Researcher: A binder for this site has to cover exposed hydrophobic groups set among charged and polar ones, which are costly to bury without partners. The target is an AlpA family transcriptional regulator from Pseudomonadota, and the binder is a nanobody, numbered sequentially rather than by an antibody scheme.

Target sequence: MKQAVAEELARRQERRNARPTGTAQYLGVSLATLWRWHAERPDFPRARKIGPRATVWDLNEIDAWLNAQEQ

Starting nanobody: EVQLLESGGGEVQPGGSLRLSCAASGFTVSENAMSWYRQAPGKQREWVSIILPDGDTDYAESVKGRFTISRDNAKNTLYLQMSSLRAEDTAVYYCARLENYAIDGYIETIYYWGQGTLVTVKP

Structure prediction before any mutation:
Amino acid sequence: MKQAVAEELARRQERRNARPTGTAQYLGVSLATLWRWHAERPDFPRARKIGPRATVWDLNEIDAWLNAQEQ
Amino acid sequence: EVQLLESGGGEVQPGGSLRLSCAASGFTVSENAMSWYRQAPGKQREWVSIILPDGDTDYAESVKGRFTISRDNAKNTLYLQMSSLRAEDTAVYYCARLENYAIDGYIETIYYWGQGTLVTVKP
Repeated sequence: MKQAVAEELARRQERRNARPTGTAQYLGVSLATLWRWHAERPDFPRARKIGPRATVWDLNEIDAWLNAQEQ
Repeated sequence: EVQLLESGGGEVQPGGSLRLSCAASGFTVSENAMSWYRQAPGKQREWVSIILPDGDTDYAESVKGRFTISRDNAKNTLYLQMSSLRAEDTAVYYCARLENYAIDGYIETIYYWGQGTLVTVKP
């Protein structure tokens, strides 16, 4: 169905989620630094809990935050 | 009631060592992100070190290699071992608990602070 294909393509484009270790690696910092930034910096992207043991960041939000720091 | 009580501060000569302790009650140290901060007279409070529940640690560049954060889970106590102390390390040192919890699917962090312990490194 044309709608089902469009929905799948949208899902593939919508989110780039990473767990805490992957997010720290993406930013080039330690896991401890990642959580410190989350705690200390009001503008730092908030982690989202998507399950009992599943916490993620949206890497698109991380990219936006990085761009704002460079300005 | 969450309580954090720092101790171990004092006067020391440059190059000396001190160990700070933070006795915690009302929560389990090993289940929380725990941190040390410091504030010199007239300066903003600055981060020194953090330890996560899984044991991962990090340090401010100014103290890396000289300070070690650790904990004793049986005593529910956080430590900061300070070595090669310098005049610029003079400050009130604060223990902090960073509690994470979910609100509407987002993780939020609340700080709980101790009263501080003074470290003076003589000029």

Modeller: Every structure and binding verdict here is a prediction from a modelled interface, with nothing measured. Each variant is compared with the baseline, the best design so far.

Researcher: The starting nanobody has no reliable pose to show its contacts. For tighter binding, is Ala33 to Met in CDR1, with Asp54 to Asn in CDR2, worth synthesizing?

Modeller: Likely yes: predicted binding is far better, and both mutations enter the baseline. Met33 rests against target Trp35, while Asn54 grazes target Leu31. A flexible, nonpolar methionine plausibly covers the indole ring better than alanine, though neither mutation can be credited alone.

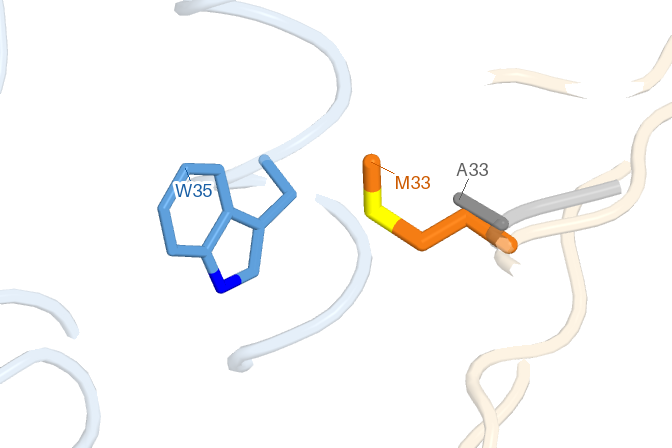
Ala33 to Met beside target Trp35, with the old side chain gray, the new one orange and target residues blue. These views use one predicted model apiece and draw its polar contacts as dashes; the discussion ignores those that don't recur across predictions.

Researcher: In CDR3, Gly105 shares a backbone hydrogen bond with target Lys49, and Thr109 hydrogen-bonds to target His38 and touches Ala39. Does Gly105 to Trp with Thr109 to Arg push affinity up or down?

Modeller: Far down, by prediction. No dependable pose remains. Both replacements are much larger, so either might crowd the loop off the target.

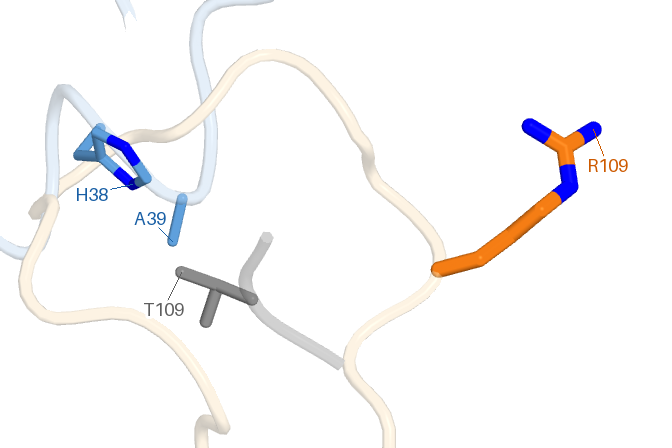
Thr109 to Arg near target His38 and Ala39, with the variant laid onto the earlier pose.

Researcher: What follows from Gly105 to Tyr alone, at that backbone contact with target Lys49?

Modeller: Decline, in predicted binding. The backbone bond survives, so the contacts don't explain it. Glycine may permit a loop shape that other residues adopt less easily.

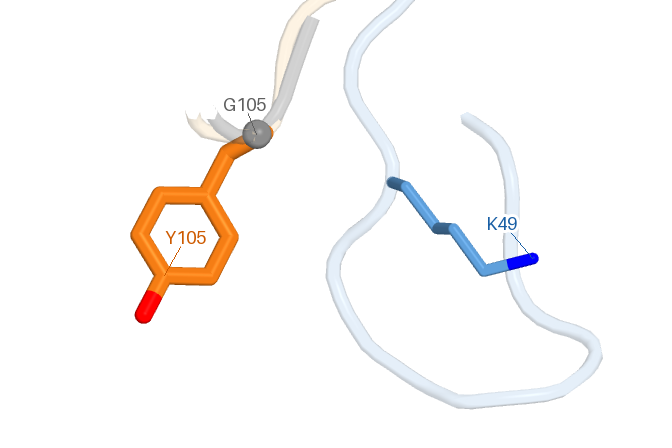
Gly105 to Tyr beside target Lys49.

Researcher: Asn54 only brushes target Leu31. Is Asn54 to Ser worth making?

Modeller: No, it is predicted to bind far worse. Ser54 has no lasting target contact, and the pose shifts. So faint a contact hardly explains the loss; asparagine may help shape CDR2.

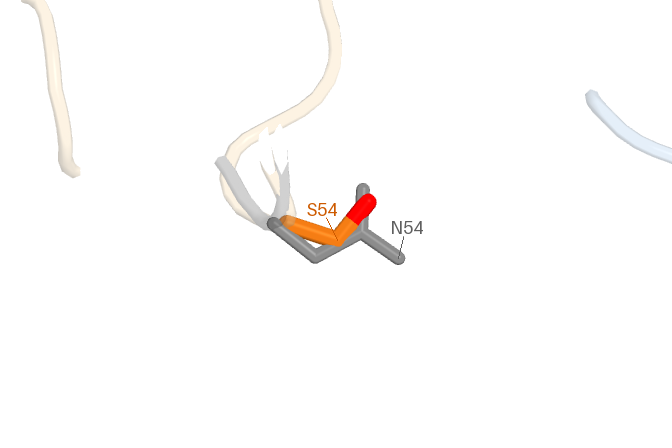
Asn54 to Ser, with the old binder laid onto the new pose and no target residue close enough to draw.

Researcher: Asp56 in CDR2 skims target Leu31 and Ala32, and Tyr111 in CDR3 lies against target Ala39. Which way does Asp56 to Ser with Tyr111 to Arg move affinity?

Modeller: Up, in the prediction, and both are carried forward. Ser56 hydrogen-bonds to the backbone of target Ala32. Arg111 hydrogen-bonds to the backbone of target Ala39 and forms a salt bridge with Glu40. Binder Trp47 now meets target Glu40, while binder Asp58 trades a hydrogen bond to target Ser30 for packing against Ala32 and Thr33. Better polar pairing probably helps, but each mutation's share is unknown.

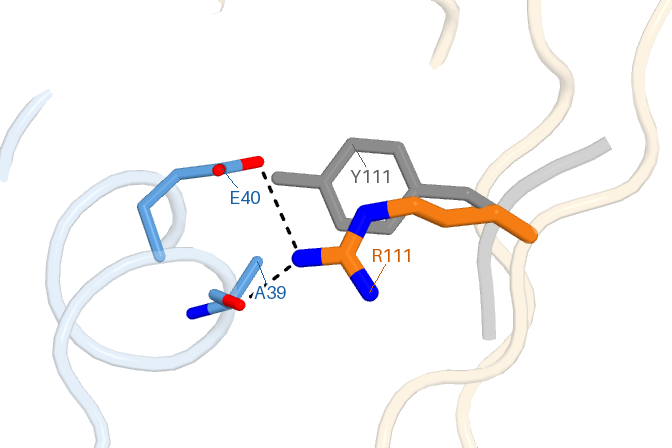
Tyr111 to Arg beside target Ala39 and Glu40.

Researcher: Tyr101 in CDR3 has no persistent target contact. Describe Tyr101 to Ile.

Modeller: Improvement, as modelled, so Ile101 joins the baseline. It makes no consistent contact either, leaving the gain unexplained. A β-branched residue might favor a useful loop conformation.

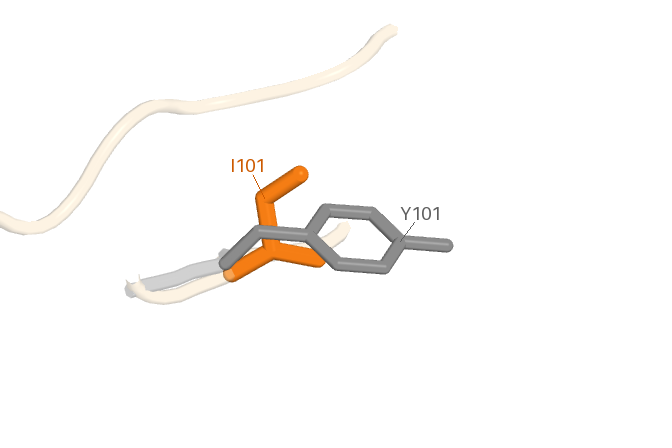
Tyr101 to Ile, with no target residue close enough to draw.

Researcher: Met33 covers target Trp35, and Tyr106 in CDR3 leans on target Arg46 and Arg48. Would you synthesize Met33 to Leu with Tyr106 to Asp?

Modeller: No, expected binding is far worse, with no trustworthy pose. Aspartate complements the arginines' charge but lacks a ring to lay against them, and branched leucine may fit the indole poorly. Either could be responsible.

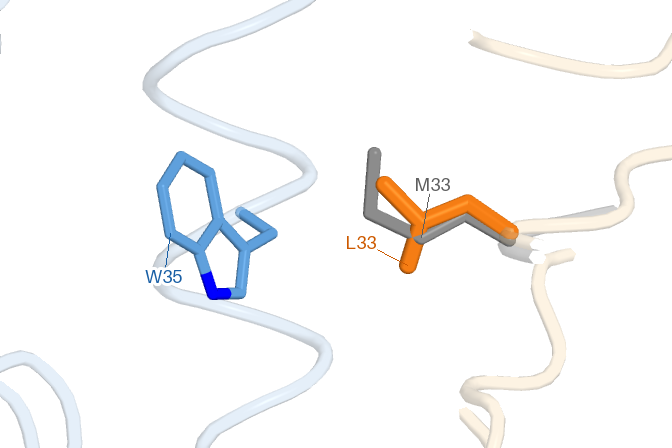
Met33 to Leu near target Trp35, with the variant laid onto the earlier pose.

Researcher: Asn54 still grazes target Leu31, and Thr109 sits against target Ala39. Does Asn54 to Phe with Thr109 to Phe raise or lower affinity?

Modeller: It lowers predicted affinity sharply. Phe109 reaches target Trp35, His38 and Ala39, but Phe54 finds no steady partner, the pose shifts, and binder Asn100 leaves target Trp35. The ring at 109 may displace useful packing, or losing Asn54 may hurt, as it does with serine.

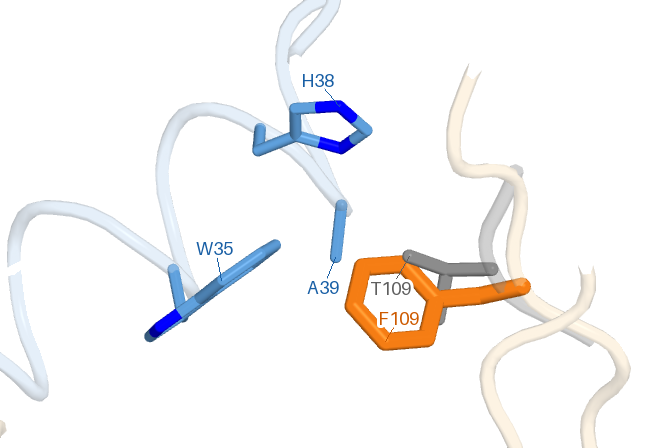
Thr109 to Phe beside target Trp35, His38 and Ala39.

Researcher: Ala102 in CDR3 touches target Lys49. What effect does Ala102 to Pro have?

Modeller: None, or close to it, in the prediction. Proline keeps that contact, suggesting that the loop accommodates its rigid ring without benefiting. The baseline keeps alanine.

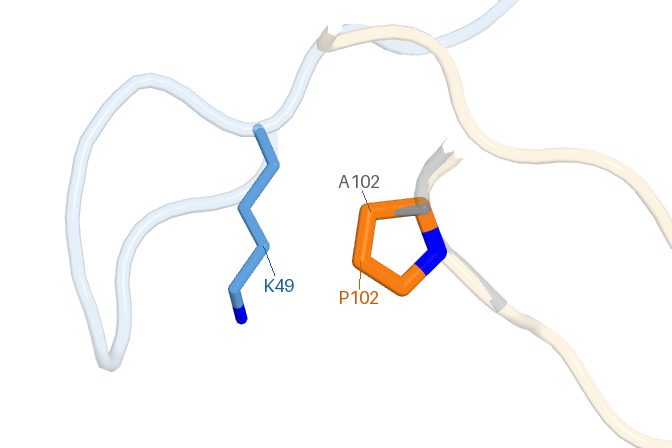
Ala102 to Pro beside target Lys49.

Researcher: Asn100 in CDR3 lies against target Trp35, and Tyr106 against target Arg46 and Arg48. Is Asn100 to His with Tyr106 to Thr worth synthesizing?

Modeller: No, modelled binding is far worse, and the binder has no clear placement. Both variants that replace Tyr106 fare badly, which hints that its ring matters, but each carries another mutation.

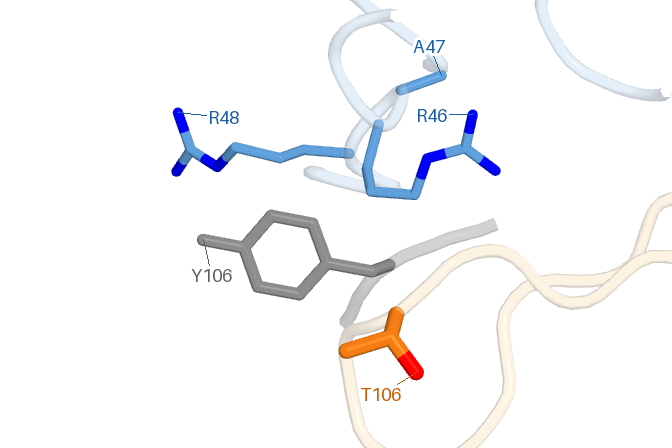
Tyr106 to Thr near target Arg46, Ala47 and Arg48, with the variant laid onto the earlier pose.

Researcher: Ser56 hydrogen-bonds to the backbone of target Ala32. Does Ser56 to Leu send affinity up or down?

Modeller: Steeply down, as computed, with no reliable pose. Leucine's side chain cannot make that bond and is probably too bulky so near the target helix.

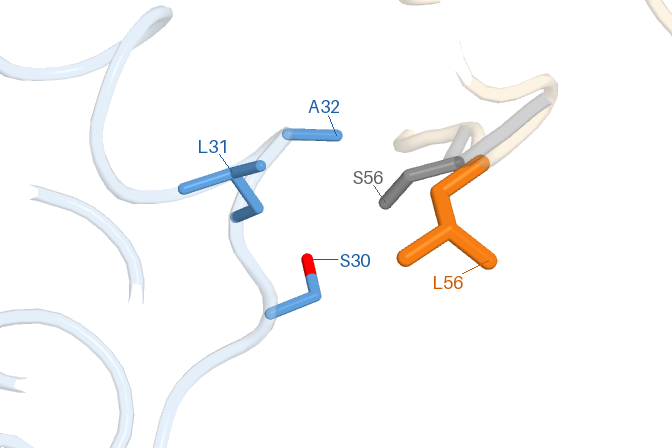
Ser56 to Leu near target Ser30, Leu31 and Ala32, with the variant laid onto the earlier pose.

Researcher: Asp58 in CDR2 touches target Ala32 and Thr33, hydrogen-bonds to Thr33 and forms a salt bridge with Arg36. What is your word for Asp58 to Phe together with Ser56 to Phe, at that backbone bond?

Modeller: Decline, and a large predicted one. No convincing pose emerges. The rings remove polar groups and add bulk, and either effect could disrupt this patch.

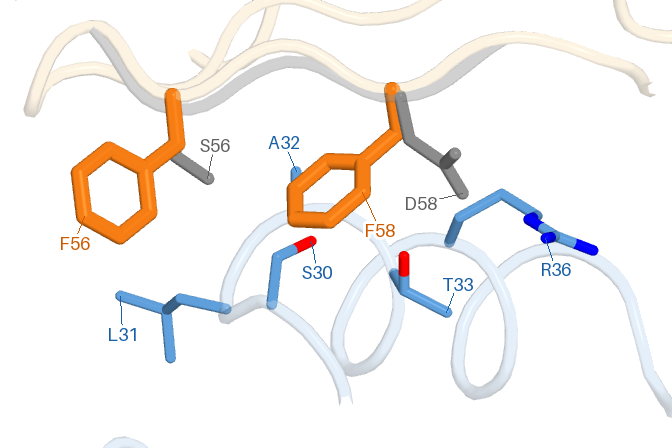
Asp58 to Phe and Ser56 to Phe near target Ser30 through Thr33 and Arg36, laid onto the earlier pose.

Researcher: Met33 rests on target Trp35. Is Met33 to Trp worth making?

Modeller: No, it is expected to bind far worse, and its placement becomes uncertain. A rigid indole probably cannot fit where a slender methionine can bend.

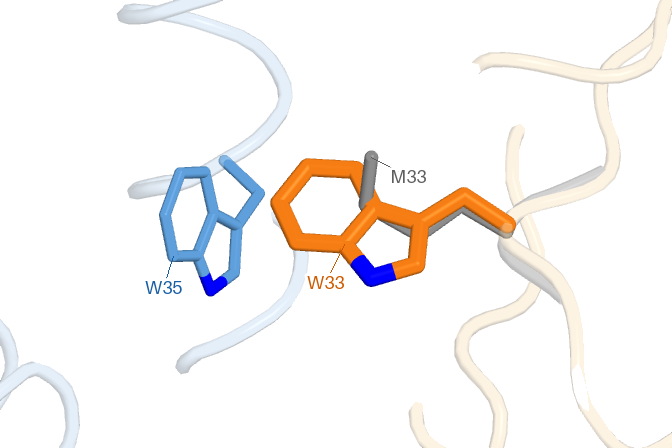
Met33 to Trp near target Trp35, with the variant laid onto the earlier pose.

Researcher: Leu52 in CDR2 contacts target Leu31, Ala32 and Trp35, near Ser56's bond to the target backbone. Where does Leu52 to Ile with Ser56 to Val take affinity?

Modeller: Down, in the model. Ile52 keeps target Leu31 and Ala32 but loses Trp35, and Val56 touches target Ala32 without the hydrogen bond. Binder Ile50 gains contact with target Arg36, apparently too little to compensate.

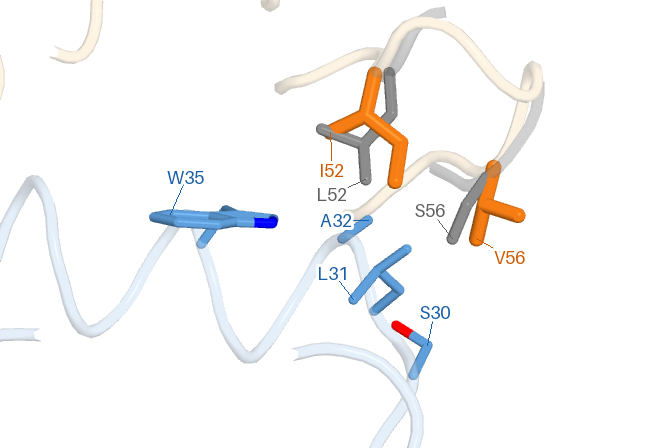
Leu52 to Ile and Ser56 to Val beside target Ser30, Leu31, Ala32 and Trp35.

Researcher: Asp58 pairs with target Arg36, and Arg111 with target Glu40. Sum up Asp58 to Met with Arg111 to Met.

Modeller: Decline, predicted to be severe, without a dependable pose. Methionine can form neither salt bridge, a likely cause, though the two losses cannot be separated here.

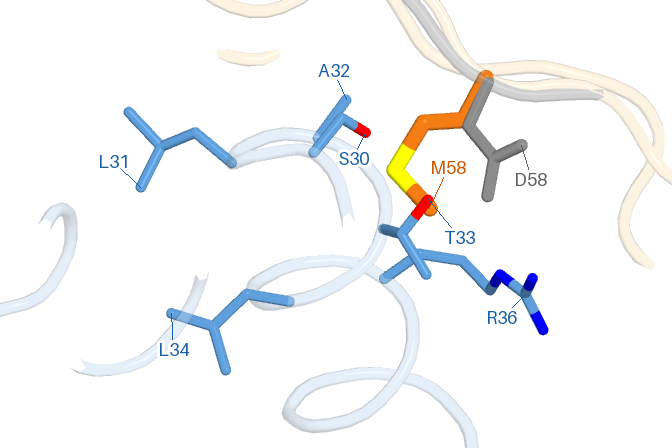
Asp58 to Met near target Ser30 through Leu34 and Arg36, laid onto the earlier pose.

Researcher: Arg111 engages both target Glu40 and the backbone of Ala39. Does Arg111 to Asn alone merit synthesis?

Modeller: No, predicted binding is far worse. Asn111 holds no stable target contact, probably because it is too short and lacks the charge. A salt bridge appears between binder Glu108 and target Arg46 but does not rescue the variant.

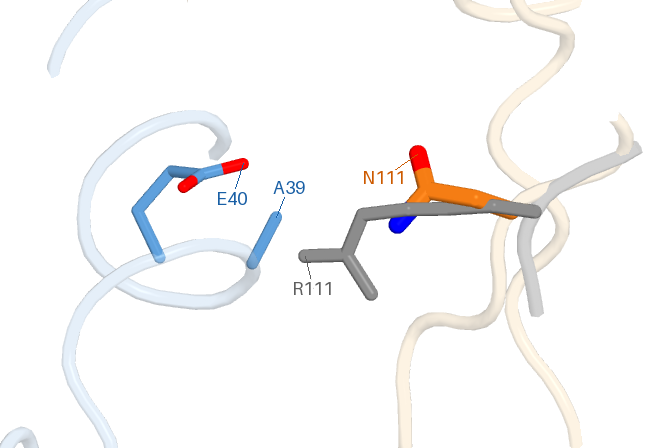
Arg111 to Asn near target Ala39 and Glu40.

Researcher: Asn100 touches target Trp35. Does Asn100 to Gln push affinity up or down?

Modeller: Neither, it seems from the prediction. Glutamine keeps the contact, so a slightly longer amide appears tolerable. Asn100 stays in the baseline.

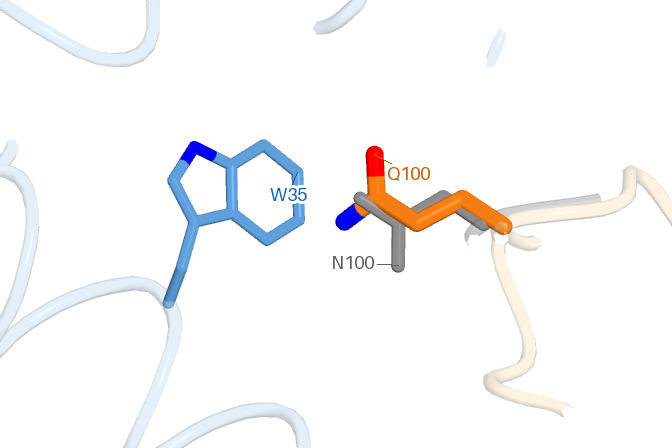
Asn100 to Gln beside target Trp35.

Researcher: Asp58 has polar partners in target Thr33 and Arg36. Give me a verdict on Asp58 to Tyr.

Modeller: Decline, a steep one as computed. No credible pose remains. Tyrosine gives up the negative charge and needs more room, and both may count against it.

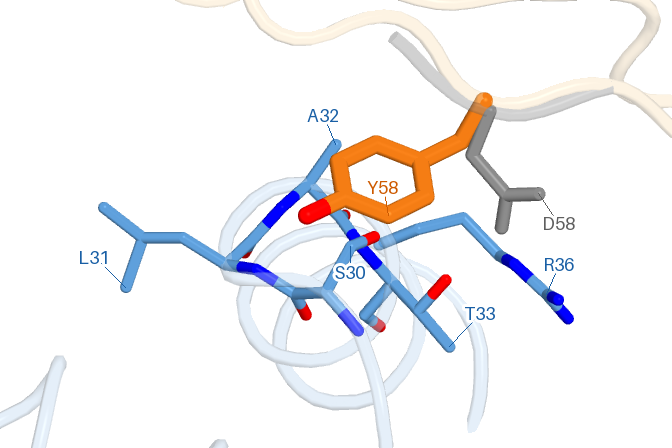
Asp58 to Tyr near target Ser30 through Thr33 and Arg36, laid onto the earlier pose.

Researcher: Which design comes out best overall?

Modeller: The one carrying Ala33 to Met, Asp54 to Asn, Asp56 to Ser, Tyr101 to Ile and Tyr111 to Arg. It is predicted to bind far better than the start, with a confidently modelled interface.

Its sequence is: EVQLLESGGGEVQPGGSLRLSCAASGFTVSENMMSWYRQAPGKQREWVSIILPNGSTDYAESVKGRFTISRDNAKNTLYLQMSSLRAEDTAVYYCARLENIAIDGYIETIRYWGQGTLVTVKP

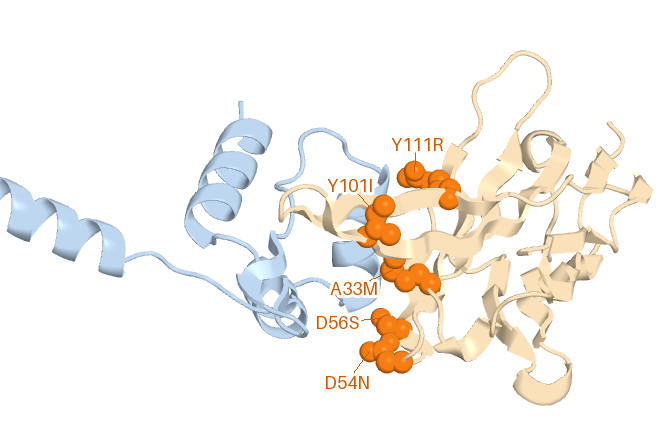
The whole final complex, with the target pale blue, the binder pale orange and side chains that differ from the start as orange spheres.

Researcher: What does this target want from a binder?

Modeller: The predictions favor moderately sized side chains around target Trp35, supplied by binder Met33, Leu52, Ile107 and an amide at 100. They also favor matched polar groups: Asp58 for target Arg36 and Thr33, a small hydroxyl at 56 for the backbone of target Ala32, and long, positive Arg111 for target Glu40. The binder's framework residues Tyr37 and Trp47 meet that glutamate too.

In CDR3, Gly105 and Ile107 pair backbone to backbone with target Lys49 and Ala47, while the ring of Tyr106 lies against target Arg46 and Arg48. Binder Asn54 and Ile101 are favored despite little or no contact.

The predictions argue against large rings at binder positions 33, 58 and 105, hydrophobic replacements at 56, and giving up the charges at 58 and 111.